User: A tryptophan sits in a loop just ahead of the catalytic cysteines of bacterial thioredoxin. What does a 70-residue minibinder need in order to fit the surface around it?

Target: MNEITDNTYKDELAVIQPVILDFWAPWCQPCHAIAPVVEAIAAKYQDRIKICKVNADDNPLLTVKYDVRGLPTLILIKNSRAIDRRVGLVSQTHIESMIDHHSPTAALDEVTHAI

Starting binder: NDYNYDAEEVLKAYELSKKMKVRAFFKELRKMKLSRATRRMTIRLVKARLRLRRPFFPPEDLALAEAEEQ

Co-folded model of the target and the binder:
């Protein structure tokens, strides 16, 4: 998975597909527990999303920019804007639901149609 | 007061903060010839790091960062 930094993020986020930022740190035990889940999602969604890792200790500008206050934090970026996030040890199903809810390749939004 | 900081100076000072005790770092920061905006952004970054690492730092370290920020 791609790692981004305070010095590289502008280029790395300048992409058409949605981006997930995975904020982590070496001392964060739940960050290590969620890592294989994030790897599986990266493989499953490889053409639909870009997943990038951010070491929160080494990238303080990004950490402050996205108001990260706990780890792990997954932030969904679309059009250079944070549009959703998940904090803590969450299941693969919850992360996939976040992606699918905001993805243009998902089925039509049934809530909008029901109104 | 925060819109004209020098990012390169901020990040350089931030890296120094990781190599020192928090009280010693703020003592050194006050001696540095930094703009107000650069110093305030540096303090903000250090505070954010201390908040994320709360279990690993004494509570007084975060209080020091909050006092420096005012």
């Amino acid at each position: 998975m791609n790692e981004i930094t305070d010095n590289t993020y502008k280029d790395e986020l300048a992409v058409i597909q949605p981006v997930i930022l995975d904020f982590w740190a070496p001392w964060c035990q739940p960050c290590h527990a969620i890592a294989p889940v994030v790897e599986a999602i990266a493989a499953k969604y490889q053409d639909r999303i870009k997943i990038c890792k951010v070491n929160a200790d080494d990238n303080p500008l990004l950490t402050v920019k996205y108001d990260v206050r706990g780890l792990p934090t997954l932030i969904l970026i679309k059009n250079s804007r944070a549009i959703d996030r998940r904090v803590g040890l969450v299941s693969q199903t919850h992360i996939e639901s976040m992606i699918d809810h905001h993805s243009p390749t998902a089925a039509l939004d049934e809530v909008t149609h029901a109104i | 007061n925060d819109y004209n900081y020098d990012a390169e100076e901020v990040l350089k000072a931030y890296e120094l903060s990781k190599k020192m005790k928090v009280r010693a770092f703020f003592k050194e920061l006050r001696k540095m010839k930094l703009s107000r905006a650069t110093r305030r952004m540096t303090i903000r970054l250090v505070k954010a790091r201390l908040r994320l690492r709360r279990p690993f730092f004494p509570p007084e370290d975060l209080a020091l960062a909050e006092a420096e920020e005012q």

Reply: All structures and outcomes here are computed predictions, untested by experiment. That tryptophan is target W27, and the binder's third helix meets it with F56 and R53, which also forms a salt bridge to target D57. On the same helix, L52 rests on the target's V68–L71 loop, and L45 on its helical residues P60, L61 and V64. The binder's first helix adds L11, Y14 and K18.

User: What do L52Q and F56W do to the binder?

Reply: Computed binding goes down sharply. L52 lay against the target's V68–L71 loop and F56 against its W27, but the mutant has no reliable docked position. Either the polar glutamine or the larger ring could be responsible.

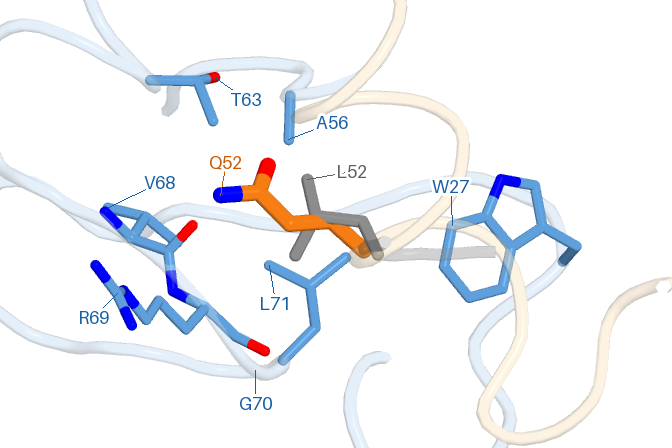
L52Q overlaid on the earlier pose near target W27 and V68–L71, with the old side chain gray, the new one orange and target residues blue. Each close-up shows one of several predicted models, with close polar atoms joined by dashes; the text follows the consensus of the predictions, so the two can differ.

User: And D2E with R49H?

Reply: The pair is favored by the calculation, and this mutant becomes the current lead. Neither position, in a binder loop and the third helix respectively, holds a stable target contact before or after. Binder R51 gains a salt bridge to target D67, so the benefit may be indirect, and neither edit can be credited alone.

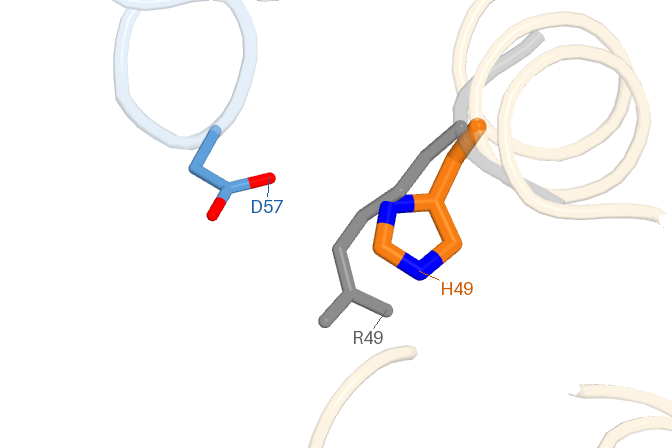
Binder edit R49H, shown with target D57.

User: What about L45Y with R53L?

Reply: That is a large predicted loss. Binder L45 covered target P60, L61 and V64, while R53 joined target W27 and D57. With a bulky ring at one position and no charge at the other, no dependable pose emerges. Crowding and the missing salt bridge are both plausible causes.

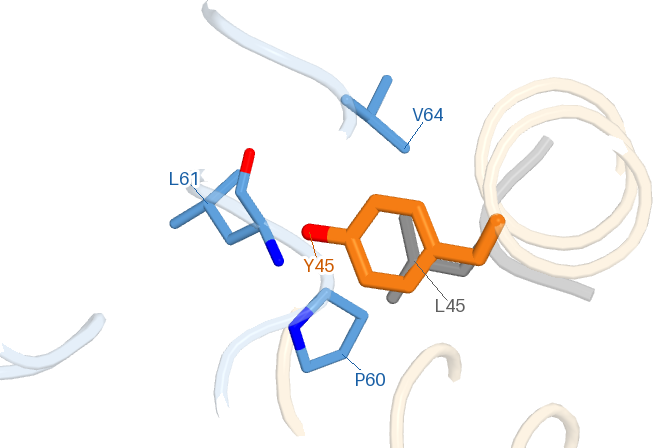
Binder edit L45Y, with target P60, L61 and V64.

User: How does L11A with L45K fare?

Reply: It is strongly disfavored by the calculation. Both leucines touched target P60 and L61, and the mutant cannot be placed with confidence. Alanine offers less nonpolar surface, and lysine may bring a charge onto a greasy patch, but their effects are not separated.

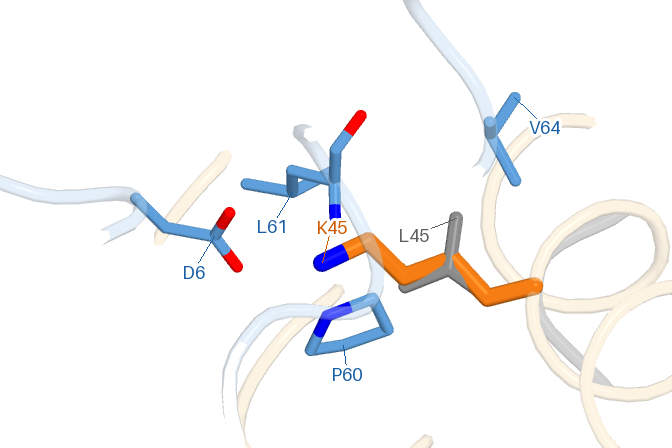
L45K superimposed on the earlier pose, with target D6, P60, L61 and V64.

User: Suppose the edits are V10L and R51Q?

Reply: Computed binding drops steeply. Position 10, in the binder's first helix, only grazes target L61 with either side chain. R51 paired with target D67 and lay along target R69 despite their like charges, whereas glutamine just brushes R69. That makes R51Q the likelier cause, though it is not isolated.

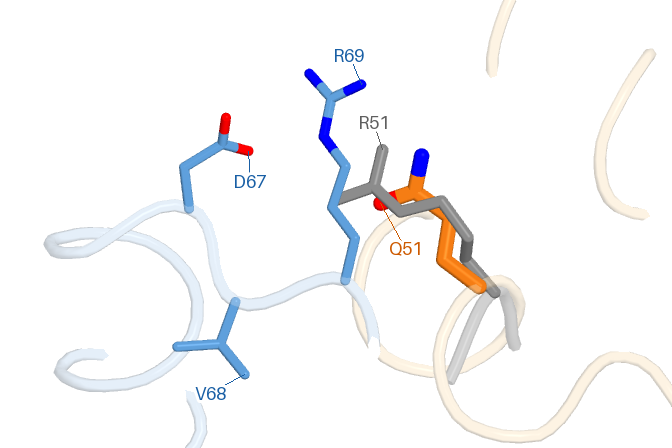
Binder edit R51Q, with target D67, V68 and R69.

User: What happens with L11F and R53P?

Reply: Together they are predicted to be very harmful. L11 sat against target P60 and L61, and R53 against target W27 and D57; now no convincing complex forms. Proline cannot keep the salt bridge and may distort the third helix, while phenylalanine may be too large for its place.

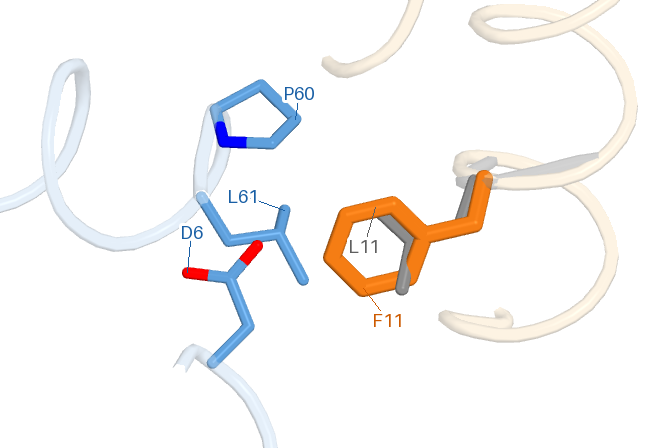
L11F set onto the earlier pose, with target D6, P60 and L61.

User: And L11K with L45A?

Reply: Computed binding goes up, so both edits join E2 and H49 in the current lead. K11 keeps the leucine's contact with target P60 and adds a salt bridge to target D6, a natural job for a long carbon chain with a charged tip. A45 touches only target P60, giving up L61 and V64. Binder Y14 and K18 hydrogen-bond to the backbone of target D57. The smaller residue may let the first helix settle better, though the gain belongs to the pair.

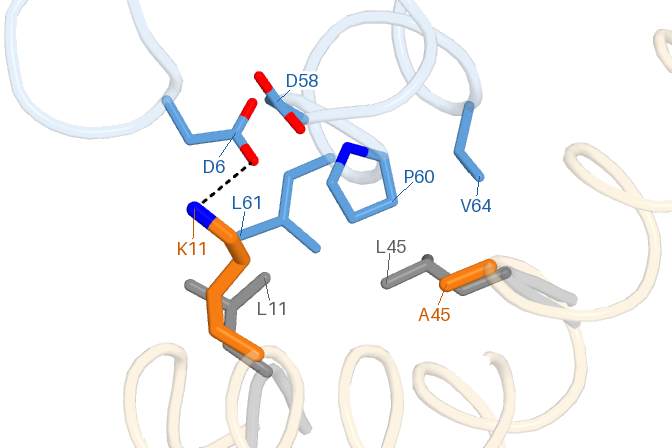
Binder edits L11K and L45A, with target D6, D58, P60, L61 and V64.

User: What comes of K11V with F56Q?

Reply: Computed binding is about unchanged, and the current lead stays. Valine trades target D6 and P60 for L61, glutamine loses the ring's contact with target W27, and binder H49 gains a hydrogen bond to target D57. Apparently neither K11 nor F56 is indispensable, although gains could be masking losses.

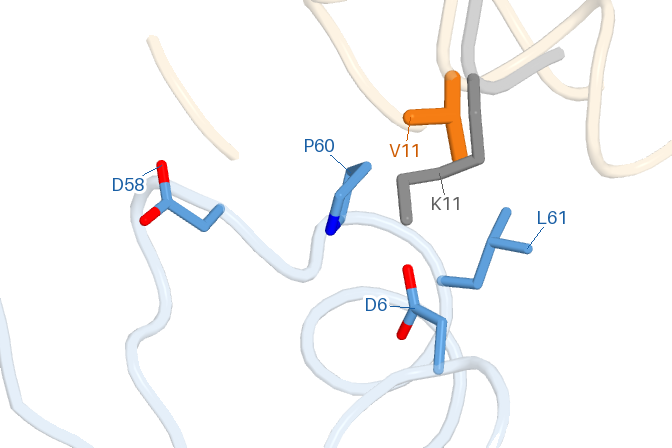
Binder edit K11V, with target D6, D58, P60 and L61.

User: How about A45S with R53H?

Reply: These are predicted to be harmless, but bring no gain and are not kept. Serine, still small, touches target P60 as alanine did. Histidine stays against target W27 and replaces the salt bridge with hydrogen bonds to W27 and D57, which may preserve arginine's role. Binder K11 also picks up a hydrogen bond to the backbone of target D58.

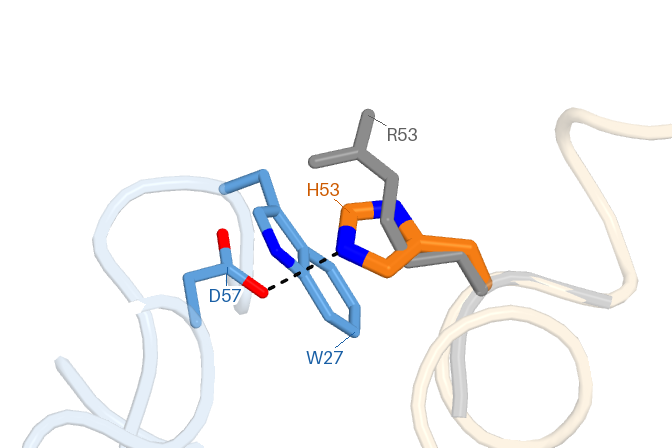
Binder edit R53H, with target W27 and D57.

User: What does A45F do alone?

Reply: It gives a large predicted loss. The ring reaches beyond target P60 to L61 and V64, yet binder K11 loses target D6 and P60, and binder Y5 loses target L61. Bulk here seems to wedge other parts of the binder away, so more contact at one position can mean a poorer interface.

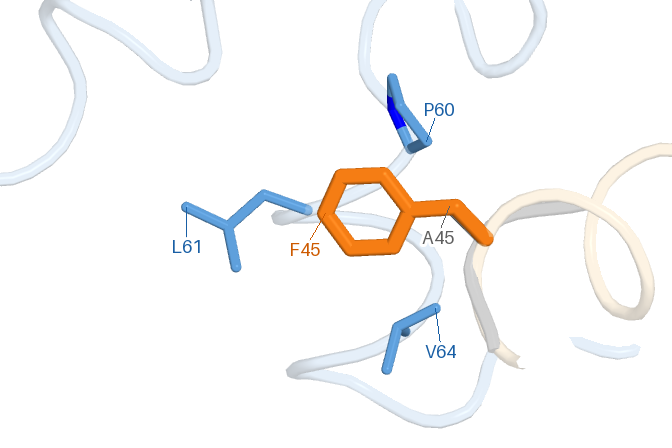
Binder edit A45F, with target P60, L61 and V64.

User: And L52K with F56I?

Reply: This mutant is heavily disfavored by the calculation. Leucine spanned the target's V68–L71 loop, whereas lysine meets only target A56 and L71. Isoleucine fails to hold target W27. Since an earlier mutant tolerated losing that ring contact, suspicion falls mainly on the charge at binder position 52.

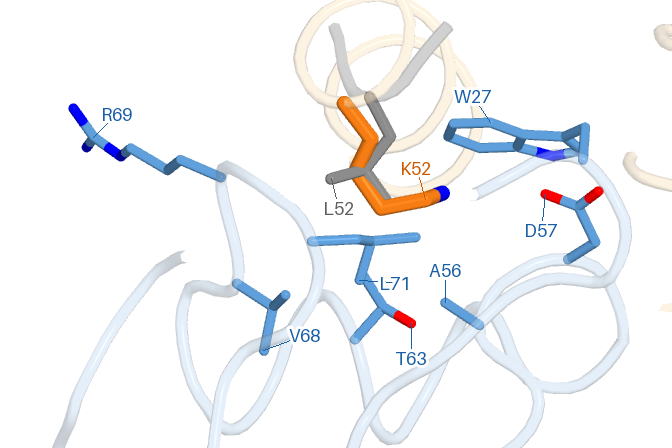
Binder edit L52K, with target residues including W27, A56, V68, R69 and L71.

User: What about A45L with F56V?

Reply: Computed binding falls a long way. Leucine regains target L61 and V64, while valine lets go of target W27. Binder K11 again loses target D6 and P60, and binder R51 comes off target R69. New hydrogen bonds, from K11 to the target's D58 backbone and H49 to its D57, evidently do not compensate. The resemblance to A45F suggests a problem of size.

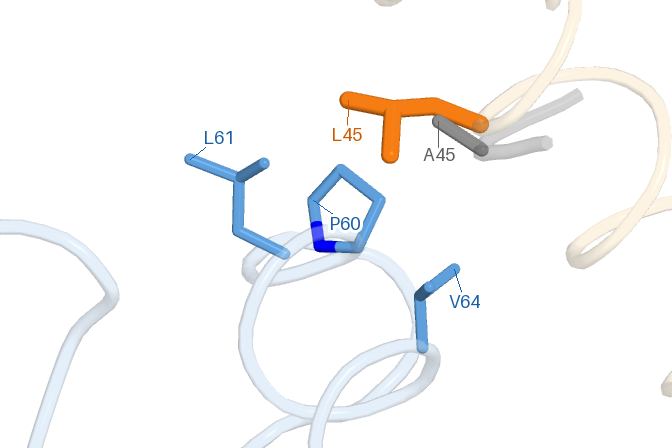
Binder edit A45L, with target P60, L61 and V64.

User: How does L52E do by itself?

Reply: It is predicted to be severely harmful. Leucine's contacts along the target loop vanish, and the glutamate ends up near target D57, where like charges should repel. Binder K18 also loses its salt bridge to target D58. This single edit points to a need for nonpolar contact at position 52.

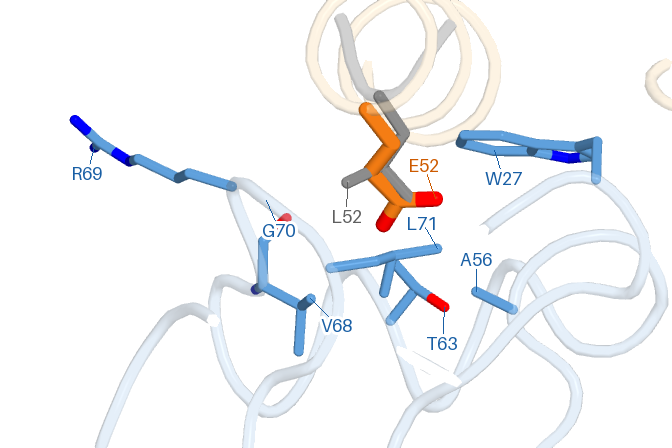
Binder edit L52E, with target W27, A56, T63 and V68–L71.

User: What is the effect of P55Q?

Reply: It is a predicted gain, and is carried into the current lead. Proline had no lasting target contact, and glutamine only skims target W27, so contacts explain little. Removing a proline may steady the third helix near binder L52, R53 and F56.

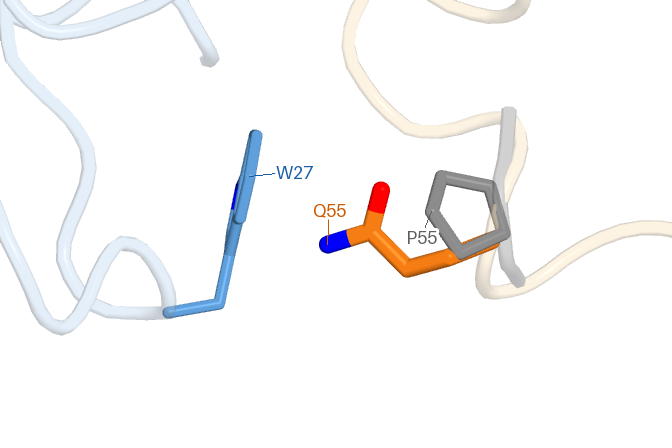
Binder edit P55Q, with target W27.

User: And L52Q on its own?

Reply: Computed binding goes down greatly. In the current lead, leucine touches target W27 as well as V68–L71. Glutamine hydrogen-bonds to the target's V68 backbone and leans on R69, but gives up the rest. Binder A45 also leaves target P60, while binder M41 gains target V64. A hydrogen bond seems a poor exchange for leucine's broad nonpolar fit.

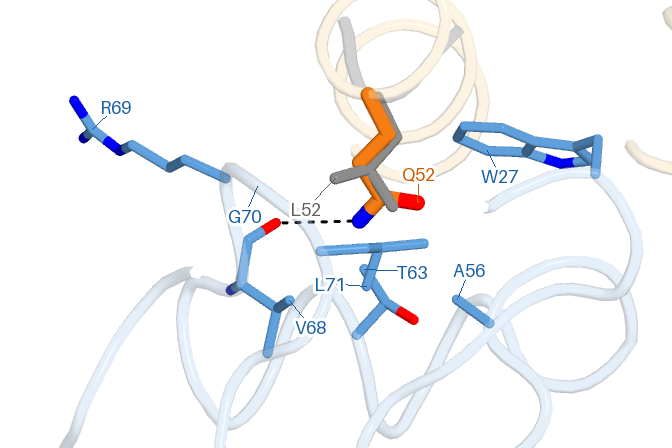
Binder edit L52Q, with target W27, A56, T63 and V68–L71.

User: What about A45L with F56I?

Reply: The predicted loss is large. Leucine extends from target P60 to L61 and V64, and isoleucine drops the contact with target W27. Binder V10 loses target L61, and K11 loses target D6 and P60. This again fits bulk at position 45 displacing the first helix, though F56I may contribute.

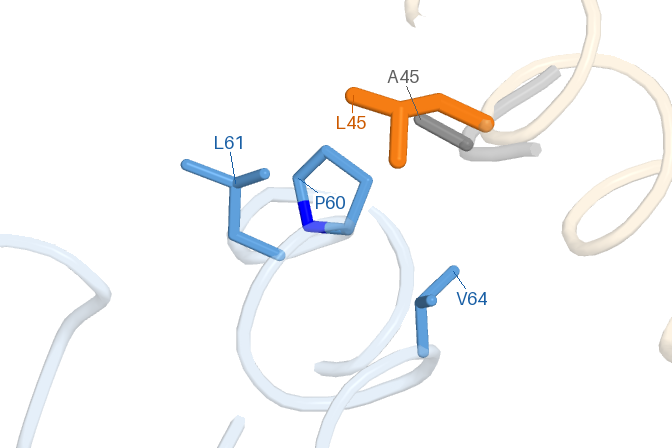
Binder edit A45L, shown against target P60, L61 and V64.

User: Which design comes out best overall?

Reply: The one carrying D2E, L11K, L45A, R49H and P55Q. It is strongly favored over the start by the calculation, and its interface is predicted with confidence.

Final binder: NEYNYDAEEVKKAYELSKKMKVRAFFKELRKMKLSRATRRMTIRAVKAHLRLRRQFFPPEDLALAEAEEQ

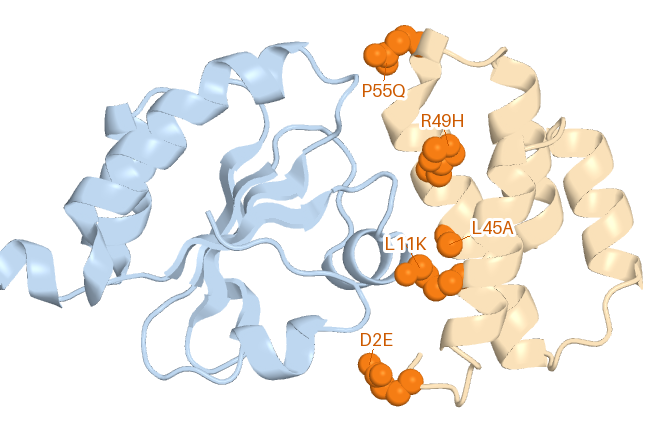
The final complex, with the target pale blue, the binder pale orange and side chains that differ from the start as orange spheres.

User: So what does this target want from a binder?

Reply: The predictions favor leucine at binder position 52, against target W27 and the V68–L71 loop, and a small residue at 45, alanine or perhaps serine, over target P60. At 53 they favor a side chain that both lies on target W27 and bonds to D57, as arginine and histidine do. Arginine at 51, beside target R69, appears worth keeping, although its salt bridge to D67 is absent from the final model.

On the first helix, K11 suits target D6 and P60, while Y14 and K18 hold the target's D57 backbone. K11 and F56 look replaceable, at least in one combination, and glutamine is preferred to proline at 55. The predictions argue against polar or charged residues at 52, bulk at 45 and, less certainly because those edits came in pairs, leucine or proline at 53.